Student: The target is a polyketide cyclase from Deinococci: MNMTMTVDLAVVEPTLDQLNALREALAPFERVDAALDAGFERFGDCMSGLQGAQGIHFTHGERIADTSLDVLRPEVLMYEPRPDGSLRLIGAEYLVFQQAWHDAGNGAAPSLLGREFTLNTTLLDEPFYALHVWVWQHNPLGLFANWNPLVQCDGASAHGG

The starting minibinder is: MKVDMNEEELQLLDEIMDAILYSEGKRRERASKILQSFMKEIAEADPEDRKAIVERLRKKLKQ

The predicted pose of the binder on its target:
Amino acid sequence: MNMTMTVDLAVVEPTLDQLNALREALAPFERVDAALDAGFERFGDCMSGLQGAQGIHFTHGERIADTSLDVLRPEVLMYEPRPDGSLRLIGAEYLVFQQAWHDAGNGAAPSLLGREFTLNTTLLDEPFYALHVWVWQHNPLGLFANWNPLVQCDGASAHGG
Amino acid sequence: MKVDMNEEELQLLDEIMDAILYSEGKRRERASKILQSFMKEIAEADPEDRKAIVERLRKKLKQ
């Protein structure tokens, strides 16, 4: 992991406009049924780690399969399970498989919102680039942190015993 | 202007942007002013001075 990242200060304020637009685009997906209707499907269980959690990932297979990255059309929605059994929208994730991205003619890791994606080589059978964006649940570790200490997976455990 | 940021500097920038996105009124205005100070001071400071800048601005952000 690189200890530094180059940031273009000129894109910081336009990025805030893009994040507001993303938040507006995600508003319908507060209802999980709307996410399902749009083509998102639950993928796996609620993910947690030492620094917090990412919640339950709902993935959009068609968006993942194309290599097109669009700020307003994330590949993943993240939900926190609540003790009453409901799911609360907490953020989104952009995702593209490494091989597919470079096979499409791209020489560098993808960037969106002024941030380079992080390469993950261990979670899935195939390496992928990802960027988490916390536009629905405040994240004290930062807007693009990988984990959110305010998110808990214990709600599902408390419900299902 | 392009600036190389370490993890602590980048995290503060992300915290400031988060505060702008989740606040309204005077709190949002204050976070926006902190953003302007961050961008100016980090761009102008010698590397050894950046830690003090980050600590001061994070304290202001948390008030």

Tutor: All structures and effects discussed here come from computation, with none measured by experiment.

Student: The first design changes binder glutamate 15 to phenylalanine and leucine 35 to isoleucine. Glu15 grazes the target's Pro140 and Gly142, while Leu35 rests on its Val12. What happens?

Tutor: The modelled interaction gets weaker. Ile35 still meets Val12, but Phe15 only brushes Pro140, and binder Gln11 loses hold of target Leu141. The ring may suit that loop poorly, though either mutation could be responsible.

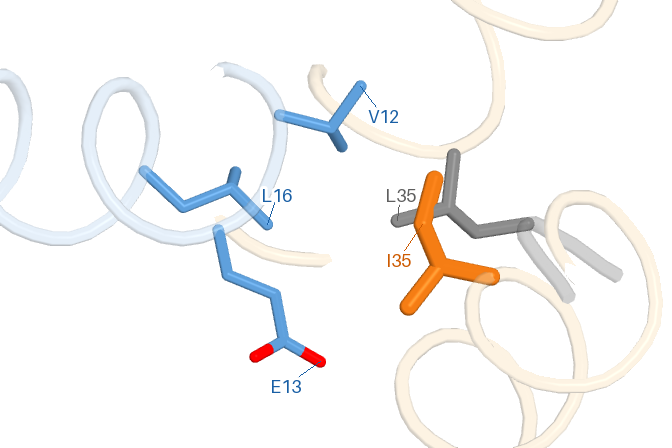
Leucine 35 to isoleucine near target Val12, Glu13 and Leu16, with the old side chain gray, the new one orange and target residues blue. Only one of the repeated predictions is pictured each time, with dashes for its possible hydrogen bonds; the text follows the consensus of the predictions, so the two can differ.

Student: What about lysine 2 to histidine with aspartate 14 to phenylalanine? Lys2 lies against target Thr6 and Asp8, and Asp14 forms a salt bridge with target Arg115.

Tutor: This weakens the modelled interaction. His2 keeps the same neighbours. Phe14 leans on target Arg115 and Phe144 but cannot pair charges, a likely cost.

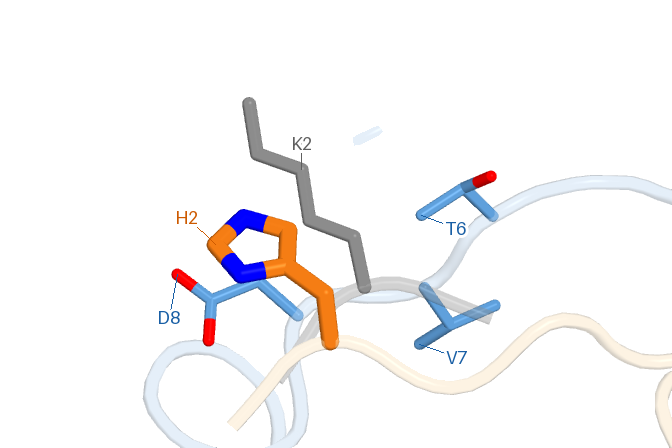
Lysine 2 to histidine beside target Thr6, Val7 and Asp8.

Student: And glutamine 11 to tryptophan with aspartate 14 to glycine? Gln11 touches target Leu141 and hydrogen-bonds to its backbone; Asp14 pairs with Arg115.

Tutor: The modelled interaction is weaker. Trp11 touches Leu141 without the hydrogen bond, and Gly14 makes no lasting contact. The salt bridge is again gone, and glycine may also loosen the helix.

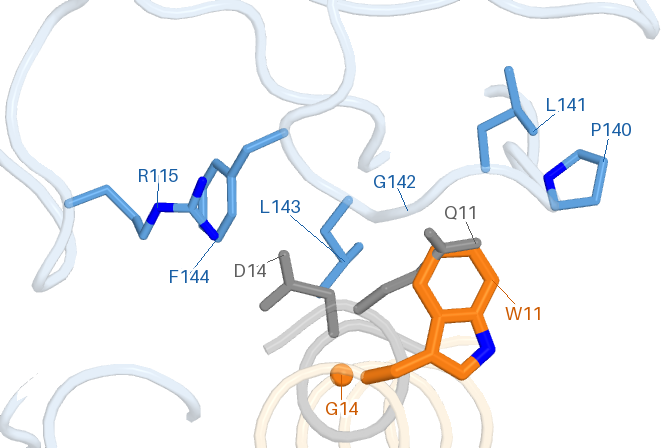
Glutamine 11 to tryptophan and aspartate 14 to glycine, with target Arg115 and Pro140 through Phe144.

Student: Next are methionine 1 to arginine and isoleucine 20 to valine. Met1 bonds backbone to backbone with target Leu9, and Ile20 sits on target Leu16.

Tutor: The modelled interaction hardly changes, so the parent sequence stays. Both contacts survive, probably because the backbone bond needs no particular side chain and valine resembles isoleucine.

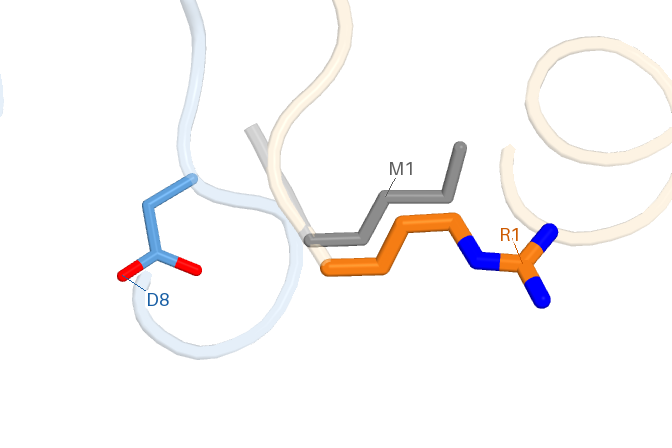
Methionine 1 to arginine near target Asp8.

Student: How about glutamate 7 to proline and glutamate 15 to isoleucine? Glu7 only skims target Met3, as Glu15 does Pro140 and Gly142.

Tutor: The modelled interaction gets much stronger, and this becomes the parent sequence. Pro7 remains peripheral, but Ile15 settles against target Leu141, plausibly a better partner for a compact hydrophobic group than for a charge. Binder Leu10 also reaches target Arg115, and Asp14 gains a backbone bond with target Leu143.

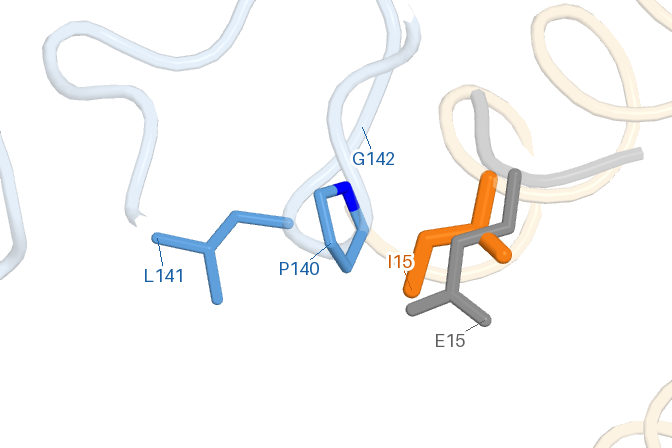
Glutamate 15 to isoleucine beside target Pro140, Leu141 and Gly142.

Student: Suppose we change methionine 1 to serine and proline 7 to glutamate. Met1 has its backbone bond to Leu9, and Pro7 grazes the target's Met3.

Tutor: The modelled interaction holds about level. Ser1 keeps the bond, and Glu7 rests on Met3. Since proline appears dispensable, Ile15 probably supplied the earlier gain. The parent sequence keeps Met1 and Pro7.

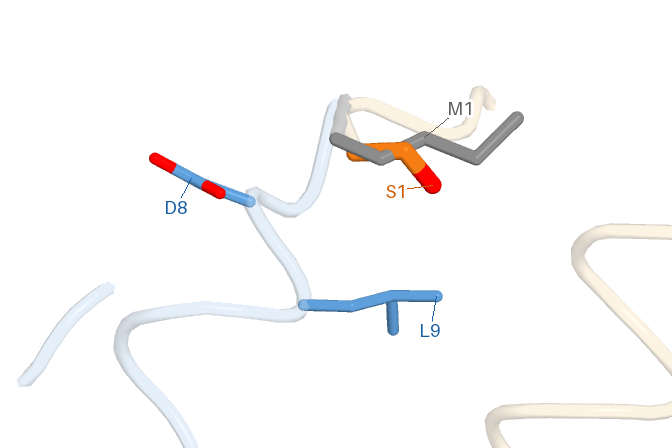
Methionine 1 to serine near target Asp8 and Leu9.

Student: What of leucine 35 to phenylalanine and alanine 43 to isoleucine? In the second helix, Leu35 contacts target Val12, while Ala43 hardly reaches Leu9.

Tutor: The modelled interaction becomes far weaker. Phe35 meets target Val12 and Glu13, and Ile43 meets Leu9, while binder Met39 loses Glu13. The added bulk may disturb how this helix sits, although the contacts alone do not explain so large a drop.

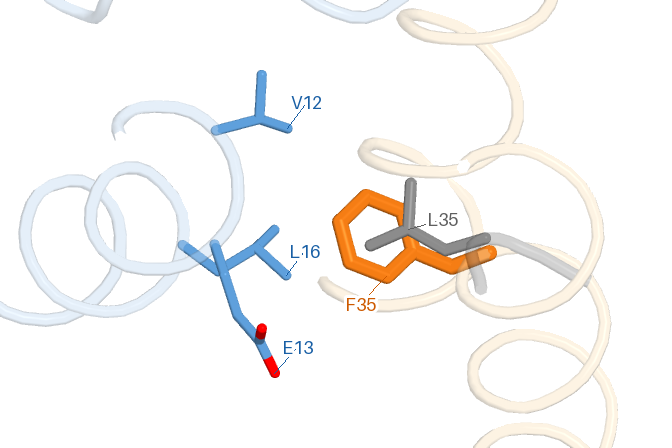
Leucine 35 to phenylalanine near target Val12, Glu13 and Leu16.

Student: Now take methionine 1 to asparagine and lysine 2 to threonine. These residues meet target Leu9 through the backbone, and Thr6 and Asp8 through packing, respectively.

Tutor: There is little difference in the modelled interaction, and the parent sequence stands. The same contacts persist, suggesting that this end tolerates varied side chains.

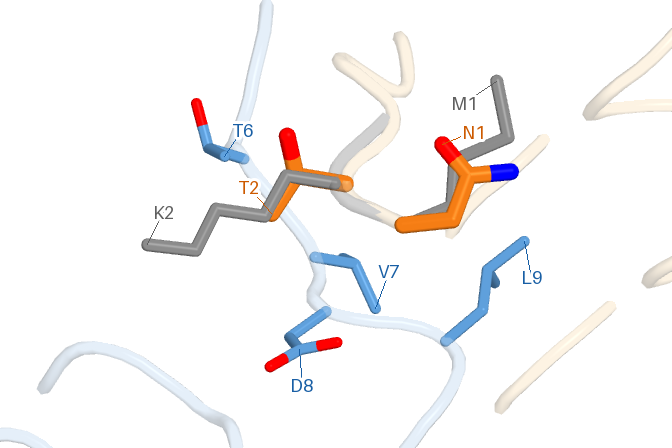
Methionine 1 to asparagine and lysine 2 to threonine along target Thr6 through Leu9.

Student: And tyrosine 22 to arginine with alanine 43 to glycine? Tyr22 lies along target Val135 through His138 and hydrogen-bonds to the backbone from Trp134 through Gln137. Ala43 brushes Leu9.

Tutor: A weaker modelled interaction results. Arg22 bonds to the backbone of Trp134 and Trp136 but rests only on His138, and binder Ile15 loses Leu141. A flat ring may cover this loop better, though Gly43, still scarcely touching Leu9, could also destabilize its helix.

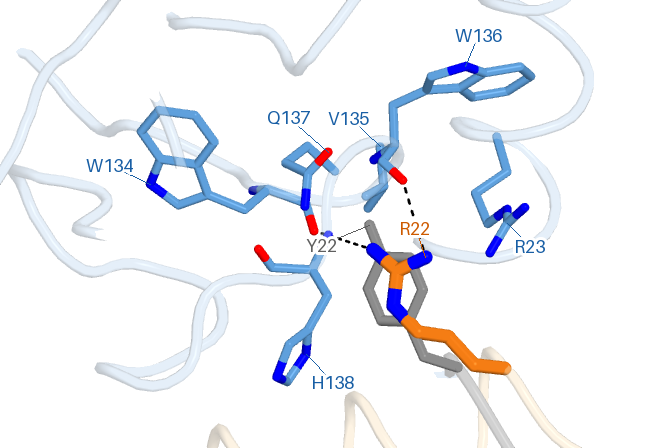
Tyrosine 22 to arginine near target Arg23 and Trp134 through His138.

Student: What follows from proline 7 to asparagine and leucine 21 to glutamate? Pro7 skims target Met3; Leu21 contacts target Leu19 and Arg23, also bonding to Arg23 through its backbone.

Tutor: The modelled interaction weakens. Asn7 stays marginal, while Glu21 forms a salt bridge with Arg23 and still touches Leu19. Placing a charge against that leucine may cost more than the bridge returns.

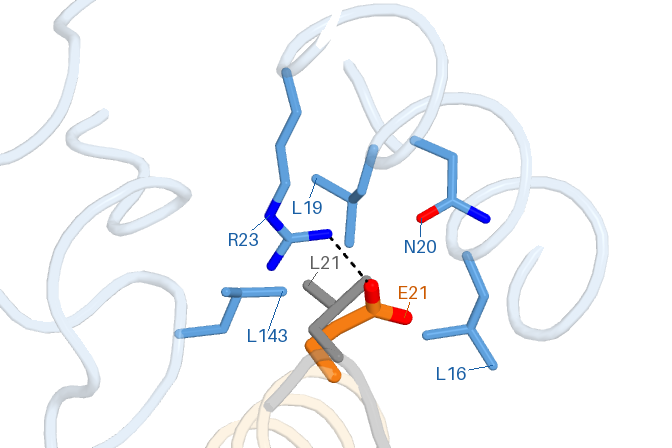
Leucine 21 to glutamate among target Leu16, Leu19, Asn20, Arg23 and Leu143.

Student: Consider methionine 5 to arginine and glutamine 11 to histidine. Binder Met5 pairs backbones with the target's own Met5 and rests on its Val7. Gln11 bonds to Leu141's backbone.

Tutor: Here the modelled interaction is much weaker. His11 keeps its bond, but Arg5 loses the backbone pairing and sits near the target's positive Arg115. Binder Met1 and Asp4 lose their hydrogen bonds too, so repulsion may be unseating the strand.

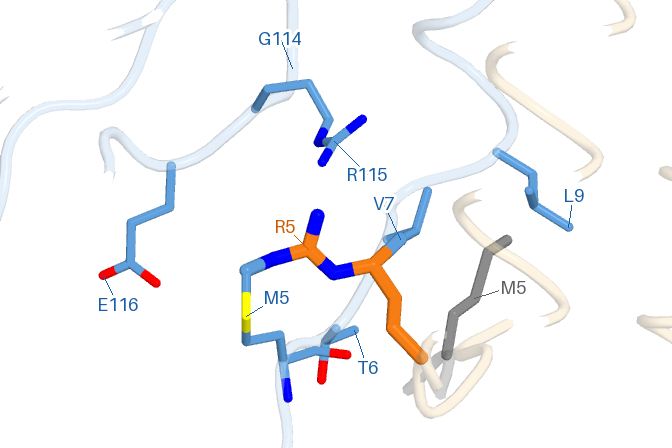
Methionine 5 to arginine near target Met5, Val7, Leu9 and Arg115.

Student: What about leucine 10 to phenylalanine and aspartate 18 to asparagine? Leu10 touches target Met5 and Arg115. Asp18 rests on target Leu143 and hydrogen-bonds to His138 and the Asn139 backbone.

Tutor: The modelled interaction weakens sharply. Phe10 additionally reaches target Val7, Asn18 loses only the Asn139 bond, and binder Asp14 loses its backbone bond to Leu143. Crowding at 10 or the missing charge at 18 could be responsible; this pair cannot separate them.

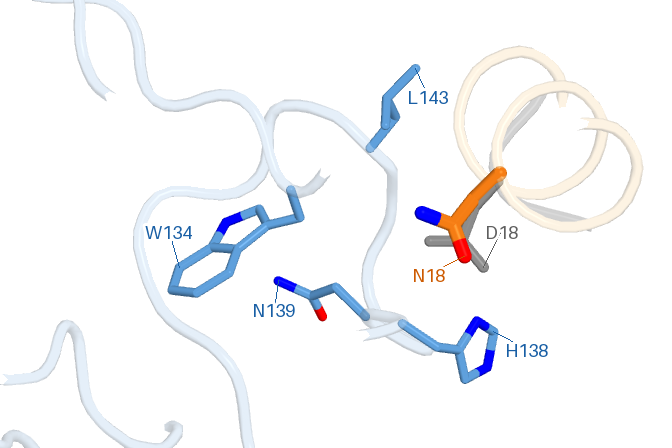
Aspartate 18 to asparagine near target Trp134, His138, Asn139 and Leu143.

Student: Then glutamine 11 to tryptophan and glutamine 36 to alanine? Gln11 bonds to the target's Leu141 backbone, and Gln36 to its Glu13.

Tutor: The modelled interaction gets weaker. Trp11 both bonds to Leu141 and leans on it, but Ala36 has no stable contact, and binder Asp14 loses target Leu143 and Phe144. The missing Glu13 bond or the bulky ring might account for it.

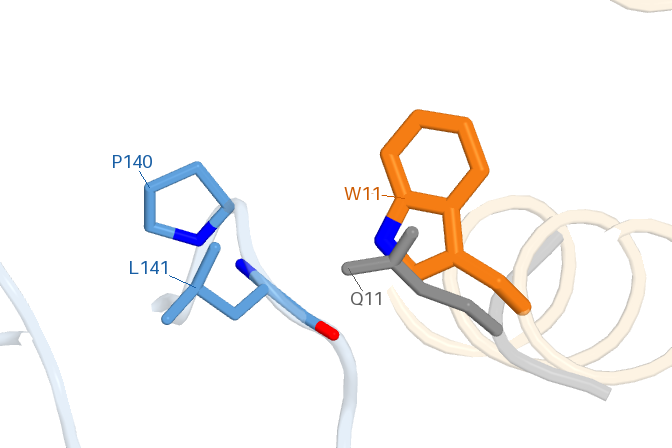
Glutamine 11 to tryptophan beside target Pro140 and Leu141.

Student: How do methionine 5 to leucine and tyrosine 22 to histidine fare? Met5 pairs with the target strand and touches Val7; Tyr22 covers and hydrogen-bonds to the Trp134 loop.

Tutor: They make the modelled interaction stronger, giving a new parent sequence. Leu5 preserves methionine's contacts. His22 still covers Val135 through His138, though it bonds only to Trp134's backbone. Binder Met17 gains target Leu143 and Phe144, while Met39 loses Val12 and Glu13. The first helix may sit more snugly, but neither mutation can take sole credit.

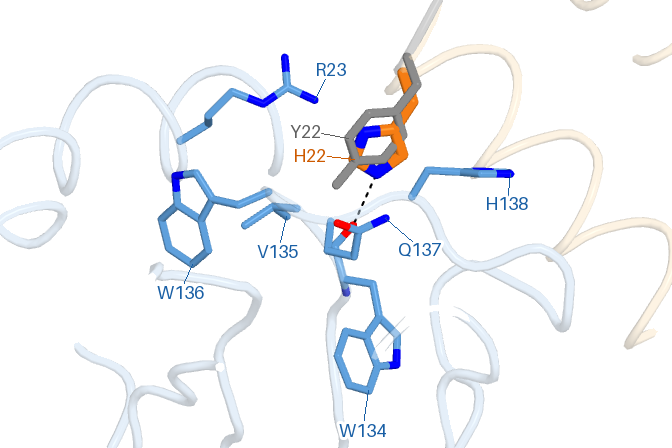
Tyrosine 22 to histidine near target Arg23 and Trp134 through His138.

Student: And methionine 1 to glutamine with proline 7 to glutamate? Met1 bonds to the target's Leu9 backbone, and Pro7 now touches its Asn2.

Tutor: The modelled interaction is essentially unchanged, as is the parent sequence. Gln1 keeps that bond and adds one involving backbone with target Asp8, while Glu7 grazes Met3. Both positions seem peripheral.

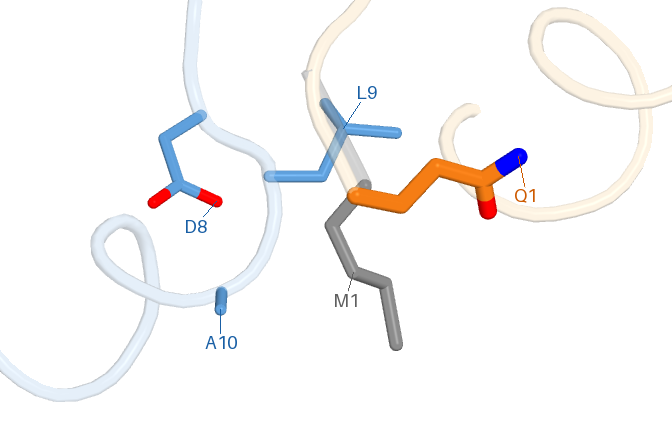
Methionine 1 to glutamine near target Asp8, Leu9 and Ala10.

Student: What about leucine 5 to tryptophan and isoleucine 15 to arginine? Leu5 pairs with target Met5 and contacts Val7; Ile15 sits on Leu141.

Tutor: The modelled interaction turns weaker. Trp5 keeps those contacts and adds target Leu9. Arg15 bonds to Pro140's backbone and touches Leu141 and Gly142, while binder Met17 loses Phe144. Despite the added contacts, compact hydrophobic residues may fit these sites better.

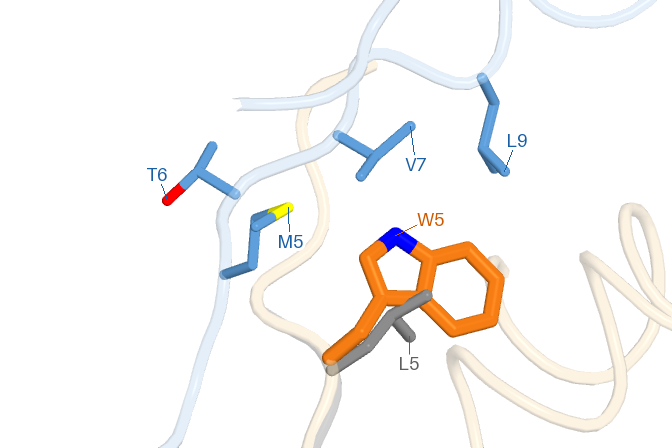
Leucine 5 to tryptophan along target Met5, Thr6, Val7 and Leu9.

Student: Which design comes out best overall?

Tutor: The one carrying Leu5, Pro7, Ile15 and His22, whose modelled interaction is far stronger than the start's: MKVDLNPEELQLLDIIMDAILHSEGKRRERASKILQSFMKEIAEADPEDRKAIVERLRKKLKQ

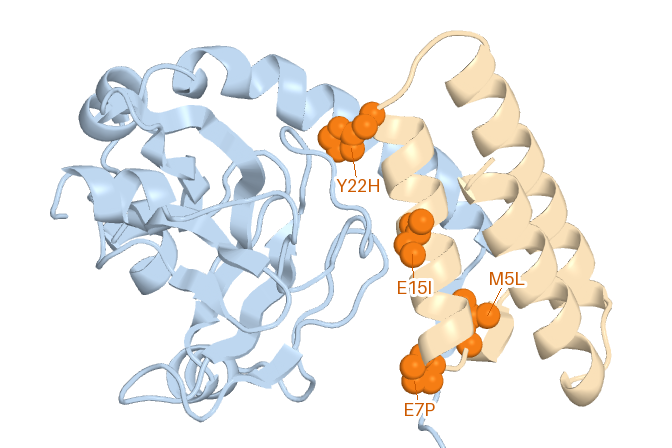
The final complex, with the target pale blue, the binder pale orange and side chains that differ from the start as orange spheres.

Student: So what does this target want from a binder?

Tutor: The predictions favor a short strand pairing with target Met5 through Leu9, with a moderately sized hydrophobic residue at binder position 5. Along the first helix, they favor isoleucine at 15 against target Leu141, aspartates at 14 and 18 facing Arg115 and His138, and a ring such as histidine at 22 on the Trp134 loop. Binder Leu10, Met17 and Leu21 supply hydrophobic packing, while Gln11 and Gln36 hydrogen-bond to target Leu141 and Glu13. Positions 1, 2 and 7 look tolerant.

Because mutations come in pairs, the warnings are tentative. The predictions argue against positive charge at 5 near Arg115, removing either aspartate, charge at 15 or 21, and extra bulk at 5, 10, 11, 15, 35 or 43.